# Replacements in an antibody Fv against a DUF2185 protein

The target is the DUF2185 domain-containing protein of Sphingobium terrigena: MSWIFDQAPNVACIADRSIMDGRPVLTVAHYEDDHSWAFLDGSLFDPADALVVAMSEVVDRHPDLAEVADLPSGWSATRIAKGQPWLRLKDE

The starting Fv, numbered sequentially along each chain: VH: EVQLVESGGGLIQPGGSLRLSCAASGLTLSNRLTHWVRQAPGKGLEWVSVLSQDGVAYYADSVKGRFTISRNNSKNTLYLQMNSLRAEDTAIYYCARDFHIALGSWGQGTLVTVSS VL: DIQMTQSPSSVSASVGDRVTITCRASQGIYNFLAWYQQKPGKAPQLLIYAADTLQSGVPPRFSGSGSGTDFTLTITSLQPEDFASYYCQQVYRIVPPTFGGGTKVEIK

The predicted pose of the binder on its target:
């Protein structure tokens, strides 16, 4: 119901195909220069397996992303598995 | 401000090799998708290759097996190794990087001419 | 691969004219389309992203519209600096991110 991300629901983001198919999000990036987001399955980022989708397409499928909606731009968050703590790191 | 500067272009005979460089400032290349795009004289834009943040690479069919994209993170520089060059590879080669999920920054290009 | 069909291939126009360029995708790409401007002898520059959002510094006489498969770039009052080539690009499929064939806008 409430939207808490800095980007509007219809704004583009990058998502792994597997996440759109139901696999948990294990890596999140919030880029500093354009404030765009990437939602990834924790494997090496493979652009052939990635999609460009609206923010709402990812967040509606993965409501636990609310846990990282406050991730500052220029930061990434990773976790080992769904339900485990996020480790936040500032990008270089 | 973001700057991308290509170098390494020149005149080469068919079958030869060249390595193009794209030096970046104002961002870290390993944080975003980066691309090579080329433009033959008088023609349109043709995507050539992409390198992901994690070093996963893809190529257009026309160059696959002959070209290799890579990055040196300590120098913040993208490369395109071009082997077995053909006349149809003659083009201006641009590097470009992702911004707003588009090619938001472009270099000025470096000319590669392949002729006997 | 997603094919991008751009038309017209060229247009002759005068300063002050309205110019419309179209781009059609071979499948739905939502609004994940970019437009680029390339002046003679220069590198391309991002003009519009997300089909309708102007890049910083782009004059308001430029506008983009469309979603799905049919997209339009419009220049409402052509200026001398707008004589250039224009390219669309789909950015929905990252590999390959396909360009249209281009439209050259020339002085009549």
């Amino acid at each position: 119901m409430s939207w808490i991300f800095d980007q509007a629901p219809n704004v583009a983001c990058i998502a792994d195909r597997s996440i759109m198919d139901g696999r948990p999000v294990l890596t999140v990036a919030h880029y500093e220069d354009d404030h765009s987001w990437a939602f990834l399955d924790g494997s090496l980022f493979d652009p052939a397996d990635a999609l460009v989708v609206a923010m709402s397409e990812v967040v509606d499928r993965h409501p636990d992303l609310a846990e990282v909606a406050d991730l500052p731009s220029g930061w990434s968050a990773t976790r080992i598995a769904k339900g485990q703590p996020w480790l936040r790191l500032k990008d270089e | 401000e973001v700057q991308l500067v290509e170098s390494g272009g020149g005149l080469i005979q068919p079958g030869g090799s060249l390595r193009l460089s794209c030096a970046a400032s104002g961002l870290t290349l390993s944080n975003r998708l980066t691309h090579w795009v080329r433009q033959a004289p008088g023609k349109g834009l043709e995507w050539v290759s992409v390198l992901s943040q994690d070093g996963v690479a893809y190529y257009a069919d026309s160059v696959k097996g002959r070209f290799t994209i890579s990055r040196n993170n300590s120098k913040n520089t993208l490369y395109l190794q071009m082997n077995s060059l053909r006349a149809e590879d003659t083009a201006i080669y641009y590097c470009a990087r992702d911004f707003h999920i588009a090619l938001g920054s472009w270099g000025q290009g470096t000319l590669v001419t392949v002729s006997s | 691969d997603i094919q991008m069909t751009q038309s017209p291939s060229s247009v002759s126009a005068s300063v002050g004219d309205r110019v419309t360029i179209t781009c059609r995708a071979s499948q739905g790409i939502y609004n994940f389309l970019a437009w680029y401007q390339q002046k003679p002898g220069k590198a391309p520059q991002l003009l519009i992203y997300a089909a309708d959002t102007l890049q910083s510094g782009v004059p308001p006489r430029f506008s983009g519209s469309g979603s799905g498969t049919d997209f339009t770039l419009t220049i409402t009052s052509l200026q001398p600096e707008d004589f250039a080539s224009y390219y669309c690009q789909q950015v929905y499929r990252i590999v390959p991110p396909t360009f249209g064939g281009g439209t050259k806008v020339e002085i009549k």

All structures and outcomes here are computed rather than measured, so real binding may differ.

## Heavy Arg32 to Met, heavy Phe99 to Tyr, light Tyr92 to Lys

Q: Heavy Arg32 rests against target Tyr31 and forms salt bridges with target Asp33 and Asp34, which heavy Phe99 also touches. Light Tyr92 grazes target Val52. What if the three become Met, Tyr and Lys?

A: The variant is predicted to bind much more weakly than the starting design, our first reference, and cannot be placed reliably. Neutral Met cannot form salt bridges, a plausible cause, though the other replacements may contribute.

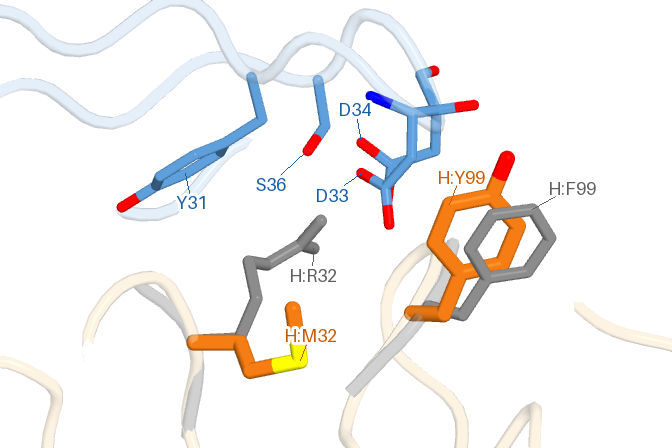
Heavy Arg32 to Met and Phe99 to Tyr, overlaid on the reference pose, with old side chains gray, new ones orange, and target Tyr31, Asp33 and Asp34 blue. These views use one predicted model apiece and draw its polar contacts as dashes; the text counts only contacts that most of the models share.

## Heavy Ser52 to Gly, light Arg93 to Ser

Q: Heavy Ser52 sits against target Phe45 and Pro47, hydrogen bonding to the former's backbone, while light Arg93 has no lasting contact. How do Gly and Ser, respectively, fare?

A: They are expected to reduce affinity greatly, and no dependable complex emerges. Losing the heavy Ser52 hydroxyl seems the likelier cause.

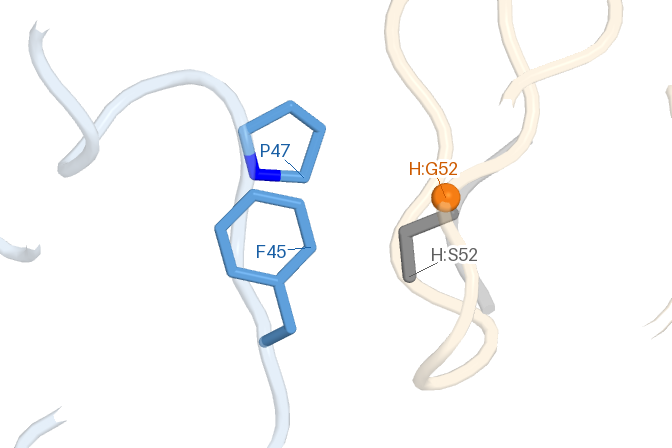
Heavy Ser52 to Gly, overlaid on the reference pose by target Phe45 and Pro47.

## Heavy Asp54 to Asn

Q: Heavy Asp54 touches target Leu44 and hydrogen bonds to the backbone of target Phe45. What does its neutral counterpart, Asn, do?

A: This variant is predicted to bind more weakly. Asn touches both residues but lacks the hydrogen bond. Heavy Ser52 loses its own bond to that backbone, and heavy Leu33 parts from target Phe45 and Pro47. A carboxylate, the stronger acceptor, probably anchors this loop better.

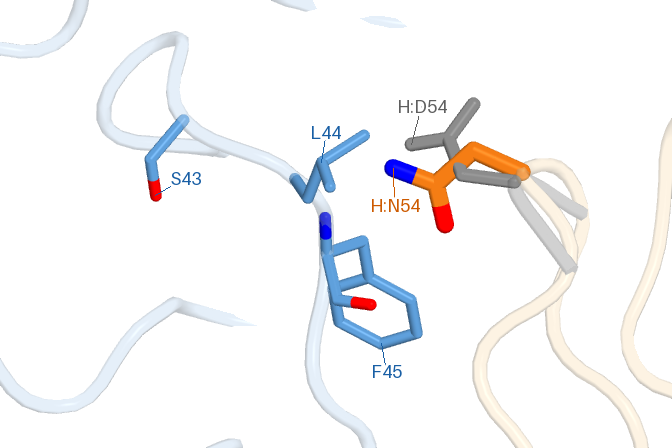
Heavy Asp54 to Asn beside target Ser43, Leu44 and Phe45.

## Heavy Leu33 to Val, light Phe32 to Leu, light Tyr92 to Phe

Q: Heavy Leu33 meets target Phe45 and Pro47, light Phe32 covers target Ala12, Val52 and Val53, and light Tyr92 brushes target Val52. What comes of trimming them to Val, Leu and Phe?

A: A large drop in affinity is expected, with the binding geometry left uncertain. Smaller side chains may underfill these nonpolar patches, but none can be blamed alone.

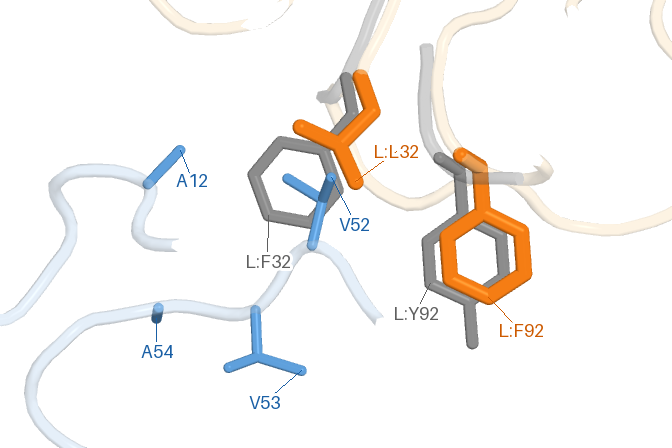
Light Phe32 to Leu and Tyr92 to Phe, overlaid on the reference pose near target Ala12, Val52 and Val53.

## Heavy Tyr58 to Val

Q: Heavy Tyr58 lies along target Asp46, Pro47 and Ala48, hydrogen bonding to the aspartate. What happens with Val?

A: The Fv is predicted to bind far more weakly and has no trustworthy placement. The old contacts do not settle why; Val's branching next to the backbone may fit poorly here.

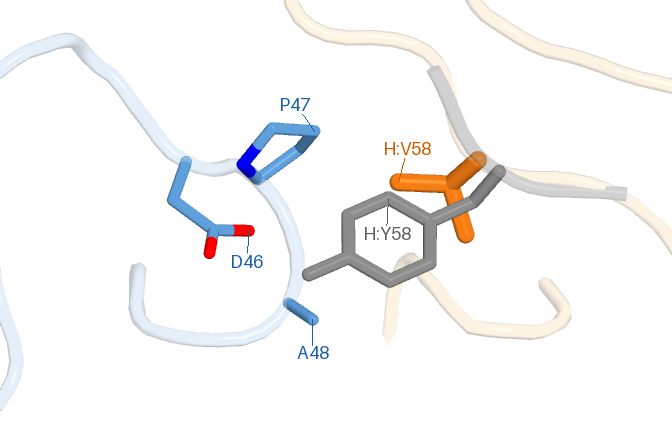
Heavy Tyr58 to Val, overlaid on the reference pose by target Asp46, Pro47 and Ala48.

## Heavy Asn31 to Tyr, Arg32 to Asn and Leu33 to Phe

Q: In CDR-H1, heavy Asn31 hydrogen bonds to the backbone of target Glu92, heavy Arg32 pairs with target Asp33 and Asp34, and heavy Leu33 meets target Phe45 and Pro47. What if they become Tyr, Asn and Phe?

A: Together they are expected to reduce affinity sharply, and the new contacts cannot be established. The missing positive charge could be responsible, as could crowding by the added rings.

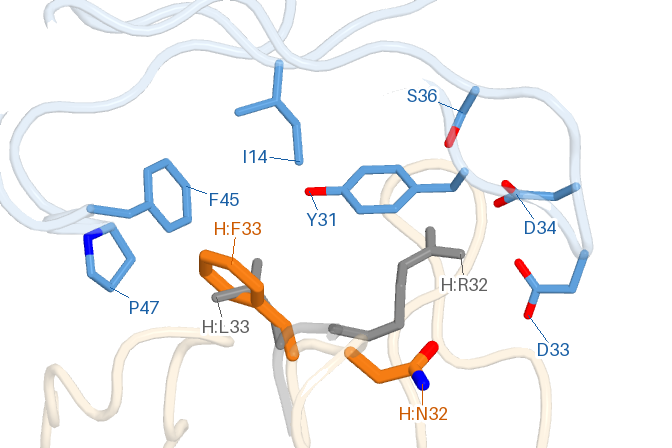
Heavy Leu33 to Phe and Arg32 to Asn, overlaid on the reference pose near target Tyr31, Asp33, Asp34 and Phe45.

## Heavy Val56 to Arg

Q: Heavy Val56 nestles against target Asp46 and Pro47. How does Arg compare?

A: The variant is predicted to bind much more weakly, without a well-defined pose. Despite the nearby negative charge, a long, charged side chain may not fit where compact Val does.

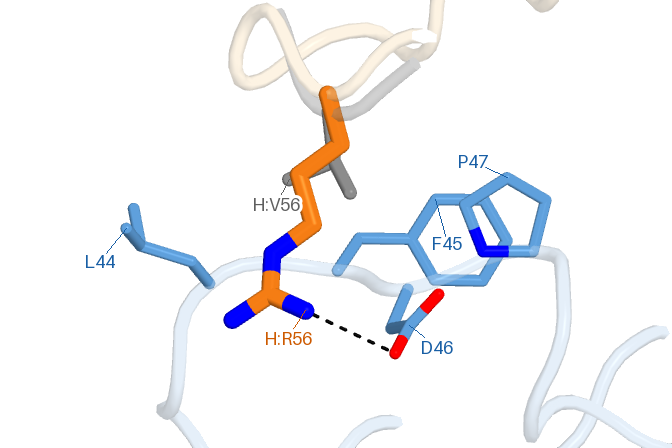
Heavy Val56 to Arg with target Leu44, Phe45, Asp46 and Pro47.

## Heavy Tyr58 to Phe and His100 to Arg

Q: Heavy Tyr58 hydrogen bonds to target Asp46, while heavy His100, in CDR-H3, touches target Asp34 and bonds to it through its own backbone. What do Phe and Arg bring?

A: The pair is expected to enhance affinity, and this variant becomes the reference. Heavy Arg100 keeps the old contacts and adds hydrogen bonds to target Gln7 and the backbone of target Asp34. Heavy Phe58 retains only target Ala48, while heavy Val50 gains target Pro47 and heavy Val56 gains target Phe45. Arg's reach and charge plausibly suit this acidic loop, though either replacement could contribute.

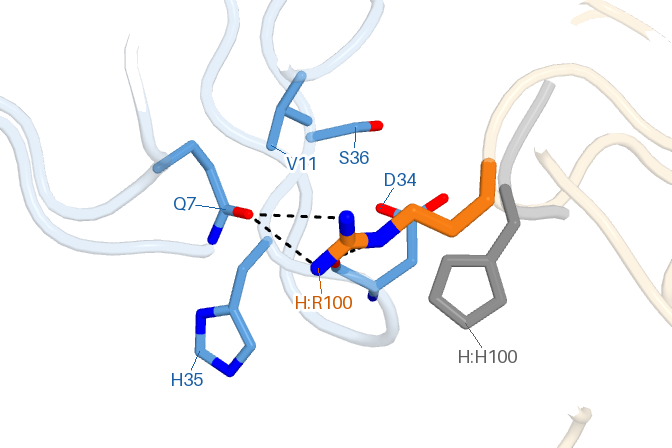
Heavy His100 to Arg near target Gln7 and Asp34.

## Heavy Phe58 to Ser

Q: Heavy Phe58 now leans on target Ala48. What follows from replacing it with Ser?

A: The Fv is predicted to bind more tightly, so Ser joins the reference. It only skims target Asp46 and Ala48, while heavy Leu33 recovers a contact with target Pro47 lost in the previous step. Perhaps a small, unbranched residue lets its neighbors settle in a way Val does not.

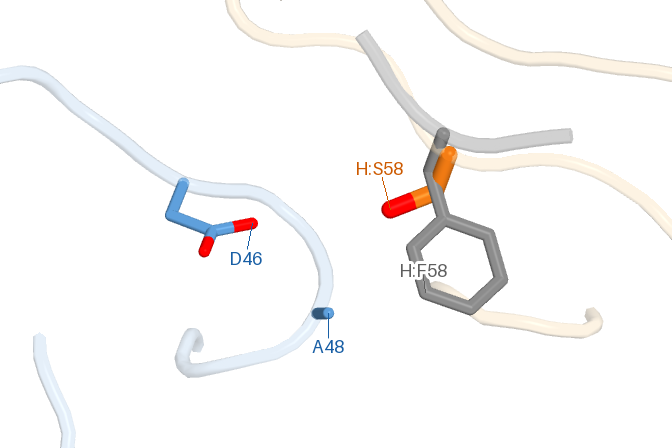
Heavy Phe58 to Ser beside target Asp46 and Ala48.

## Heavy Arg100 to Leu

Q: Heavy Arg100 hydrogen bonds to target Gln7 and Asp34. What is the effect of Leu?

A: It is expected to reduce affinity, so Arg stays. Leu still touches target Asp34 and bonds through its own backbone, but the side-chain hydrogen bonds vanish, and heavy Ile101 loses target Ala12 and Cys13. Arg's polar tip thus appears to help hold CDR-H3 in place.

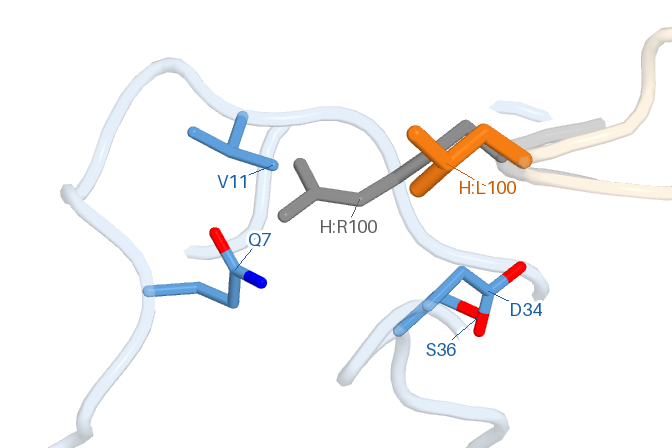
Heavy Arg100 to Leu near target Gln7 and Asp34.

## Heavy Arg32 to Phe, light Phe32 to Ile

Q: Heavy Arg32 bridges target Asp33 and Asp34, and light Phe32 spans target Ala12, Val52 and Val53. What if they become Phe and Ile?

A: Much weaker binding is predicted, with no reliable arrangement of the complex. Every variant lacking heavy Arg32 fares this way, suggesting that its salt bridges matter, although it is never replaced alone.

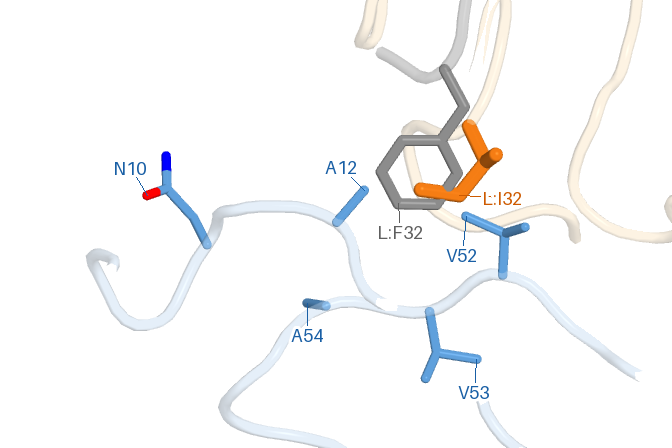
Light Phe32 to Ile with target Ala12, Val52 and Val53.

## Heavy Ala102 to Ser

Q: Heavy Ala102 lies in CDR-H3 without consistently touching the target. How does Ser do?

A: Predicted affinity is essentially unchanged, and the reference keeps Ala. Ser finds no steady partner on the target either, which probably explains why.

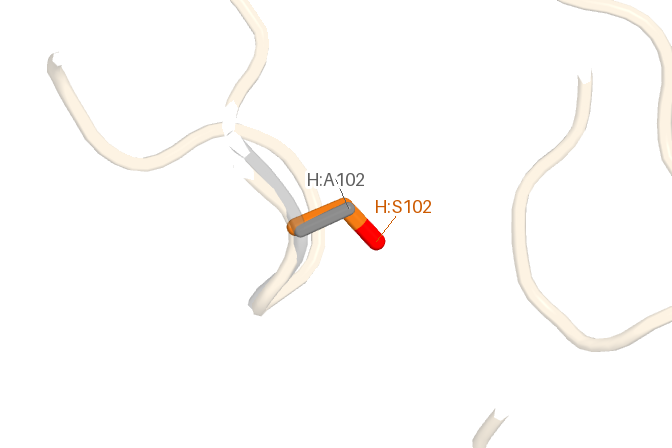
Heavy Ala102 to Ser, with no target residue close enough to draw.

## Heavy Asn31 to Thr, light Tyr30 to Ser, light Pro97 to Thr

Q: Heavy Asn31 now only brushes target Tyr31, Asp91 and Glu92, and light Tyr30 and Pro97 make no stable contact. What do Thr, Ser and Thr do in their places?

A: This variant is predicted to bind more tightly and becomes the reference. Heavy Thr31 grazes target Tyr31 and Glu92, and both light positions remain unengaged. Elsewhere, heavy Val56 reaches target Leu44, heavy Leu33 lets go of target Pro47, and heavy Asp98 no longer sits close to target Asp34. Eased charge repulsion may help, but no single replacement can be credited.

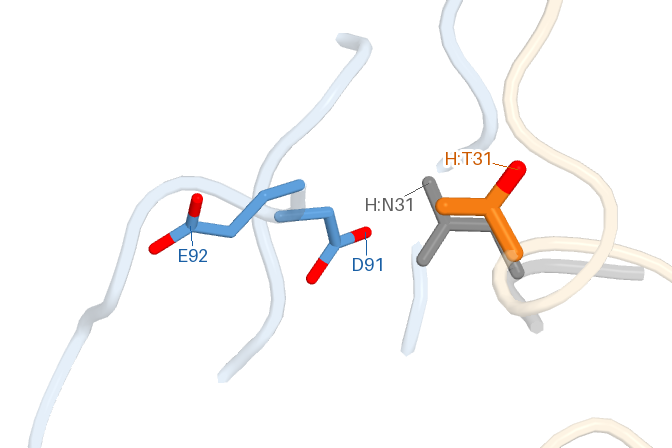
Heavy Asn31 to Thr beside target Asp91 and Glu92.

## Light Phe32 to Val

Q: Light Phe32, in CDR-L1, lies across the target's strand residues Ala12, Val52 and Val53. What does Val do here?

A: The replacement is expected to reduce affinity and is not kept. Val reaches only target Val52, and light Ile94 loses contact with target Ile14. This nonpolar surface seems better covered by a broad ring.

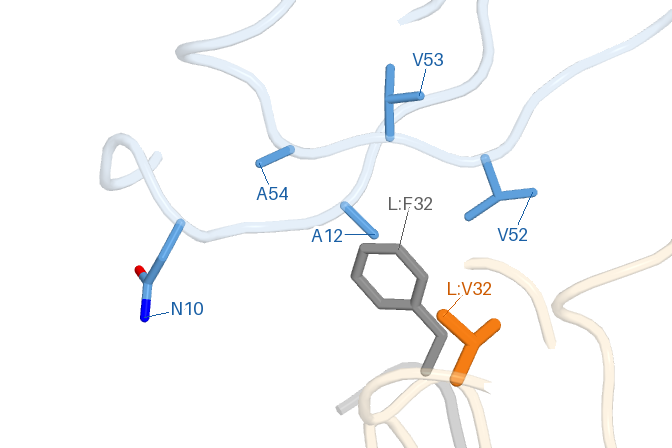
Light Phe32 to Val with target Ala12, Val52 and Val53.

## Heavy Leu33 to Trp, Ser52 to Ala and Asp54 to Ala

Q: Heavy Leu33 touches target Phe45, whose backbone hydrogen bonds with heavy Ser52 and Asp54. How do Trp, Ala and Ala compare?

A: The variant is predicted to bind far more weakly. Trp contacts target Ile14, Phe45 and Pro47 and hydrogen bonds to target Tyr31, but the alanines hardly reach the target. Heavy Gln53 also loses target Phe45, and heavy Asp98 again approaches target Asp34. The lost backbone bonds probably outweigh anything Trp adds, though its bulk may itself disturb the fit.

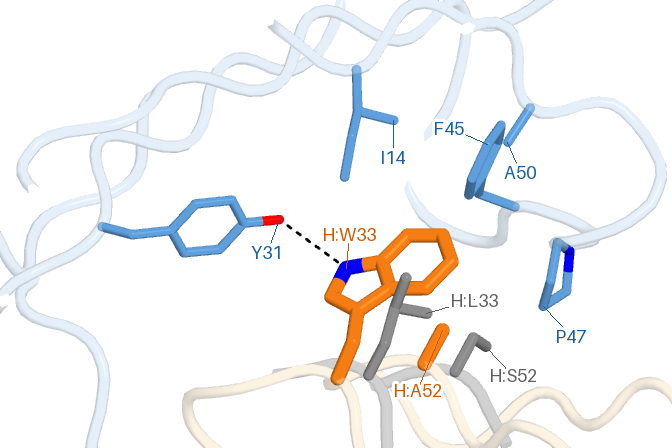
Heavy Leu33 to Trp and Ser52 to Ala among target Ile14, Tyr31, Phe45 and Pro47.

## The final design and what the predictions favor

The best design carries heavy Asn31 to Thr, Tyr58 to Ser and His100 to Arg, with light Tyr30 to Ser and Pro97 to Thr. It is predicted to bind far more tightly than the start, through a confidently modelled interface.

Its sequence: VH: EVQLVESGGGLIQPGGSLRLSCAASGLTLSTRLTHWVRQAPGKGLEWVSVLSQDGVASYADSVKGRFTISRNNSKNTLYLQMNSLRAEDTAIYYCARDFRIALGSWGQGTLVTVSS VL: DIQMTQSPSSVSASVGDRVTITCRASQGISNFLAWYQQKPGKAPQLLIYAADTLQSGVPPRFSGSGSGTDFTLTITSLQPEDFASYYCQQVYRIVPTTFGGGTKVEIK

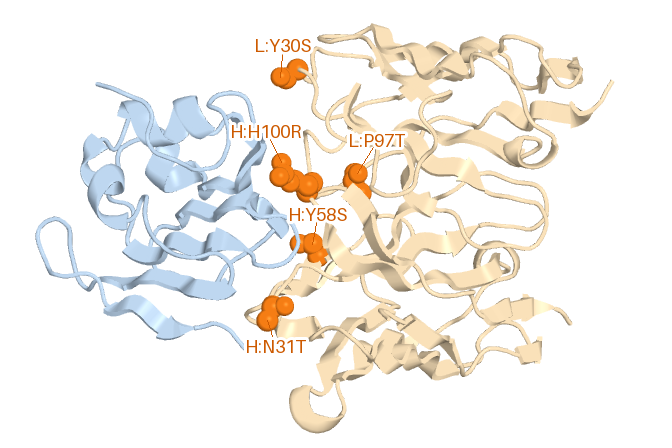
The final complex, with the target pale blue, the Fv pale orange, and side chains that differ from the start as orange spheres.

The predictions favor positive charge around target Asp33 and Asp34: heavy Arg32 and Arg97 supply salt bridges, and heavy Arg100 extends hydrogen bonding to target Gln7. Along the target's Leu44 to Pro47 stretch, they favor short hydrogen-bonding side chains, heavy Ser52 and Asp54, flanked by nonpolar heavy Leu33, Val50 and Val56, with small Ser at heavy position 58. The target's strands around Ala12, Ile14 and Val52 take hydrophobic cover from heavy Ile101, light Ile94 and the ring of light Phe32.

They argue against removing the arginines at heavy 32 or 100, giving up the bonds to the target Phe45 backbone, shrinking light Phe32, or placing Arg at heavy 56 or Val at heavy 58.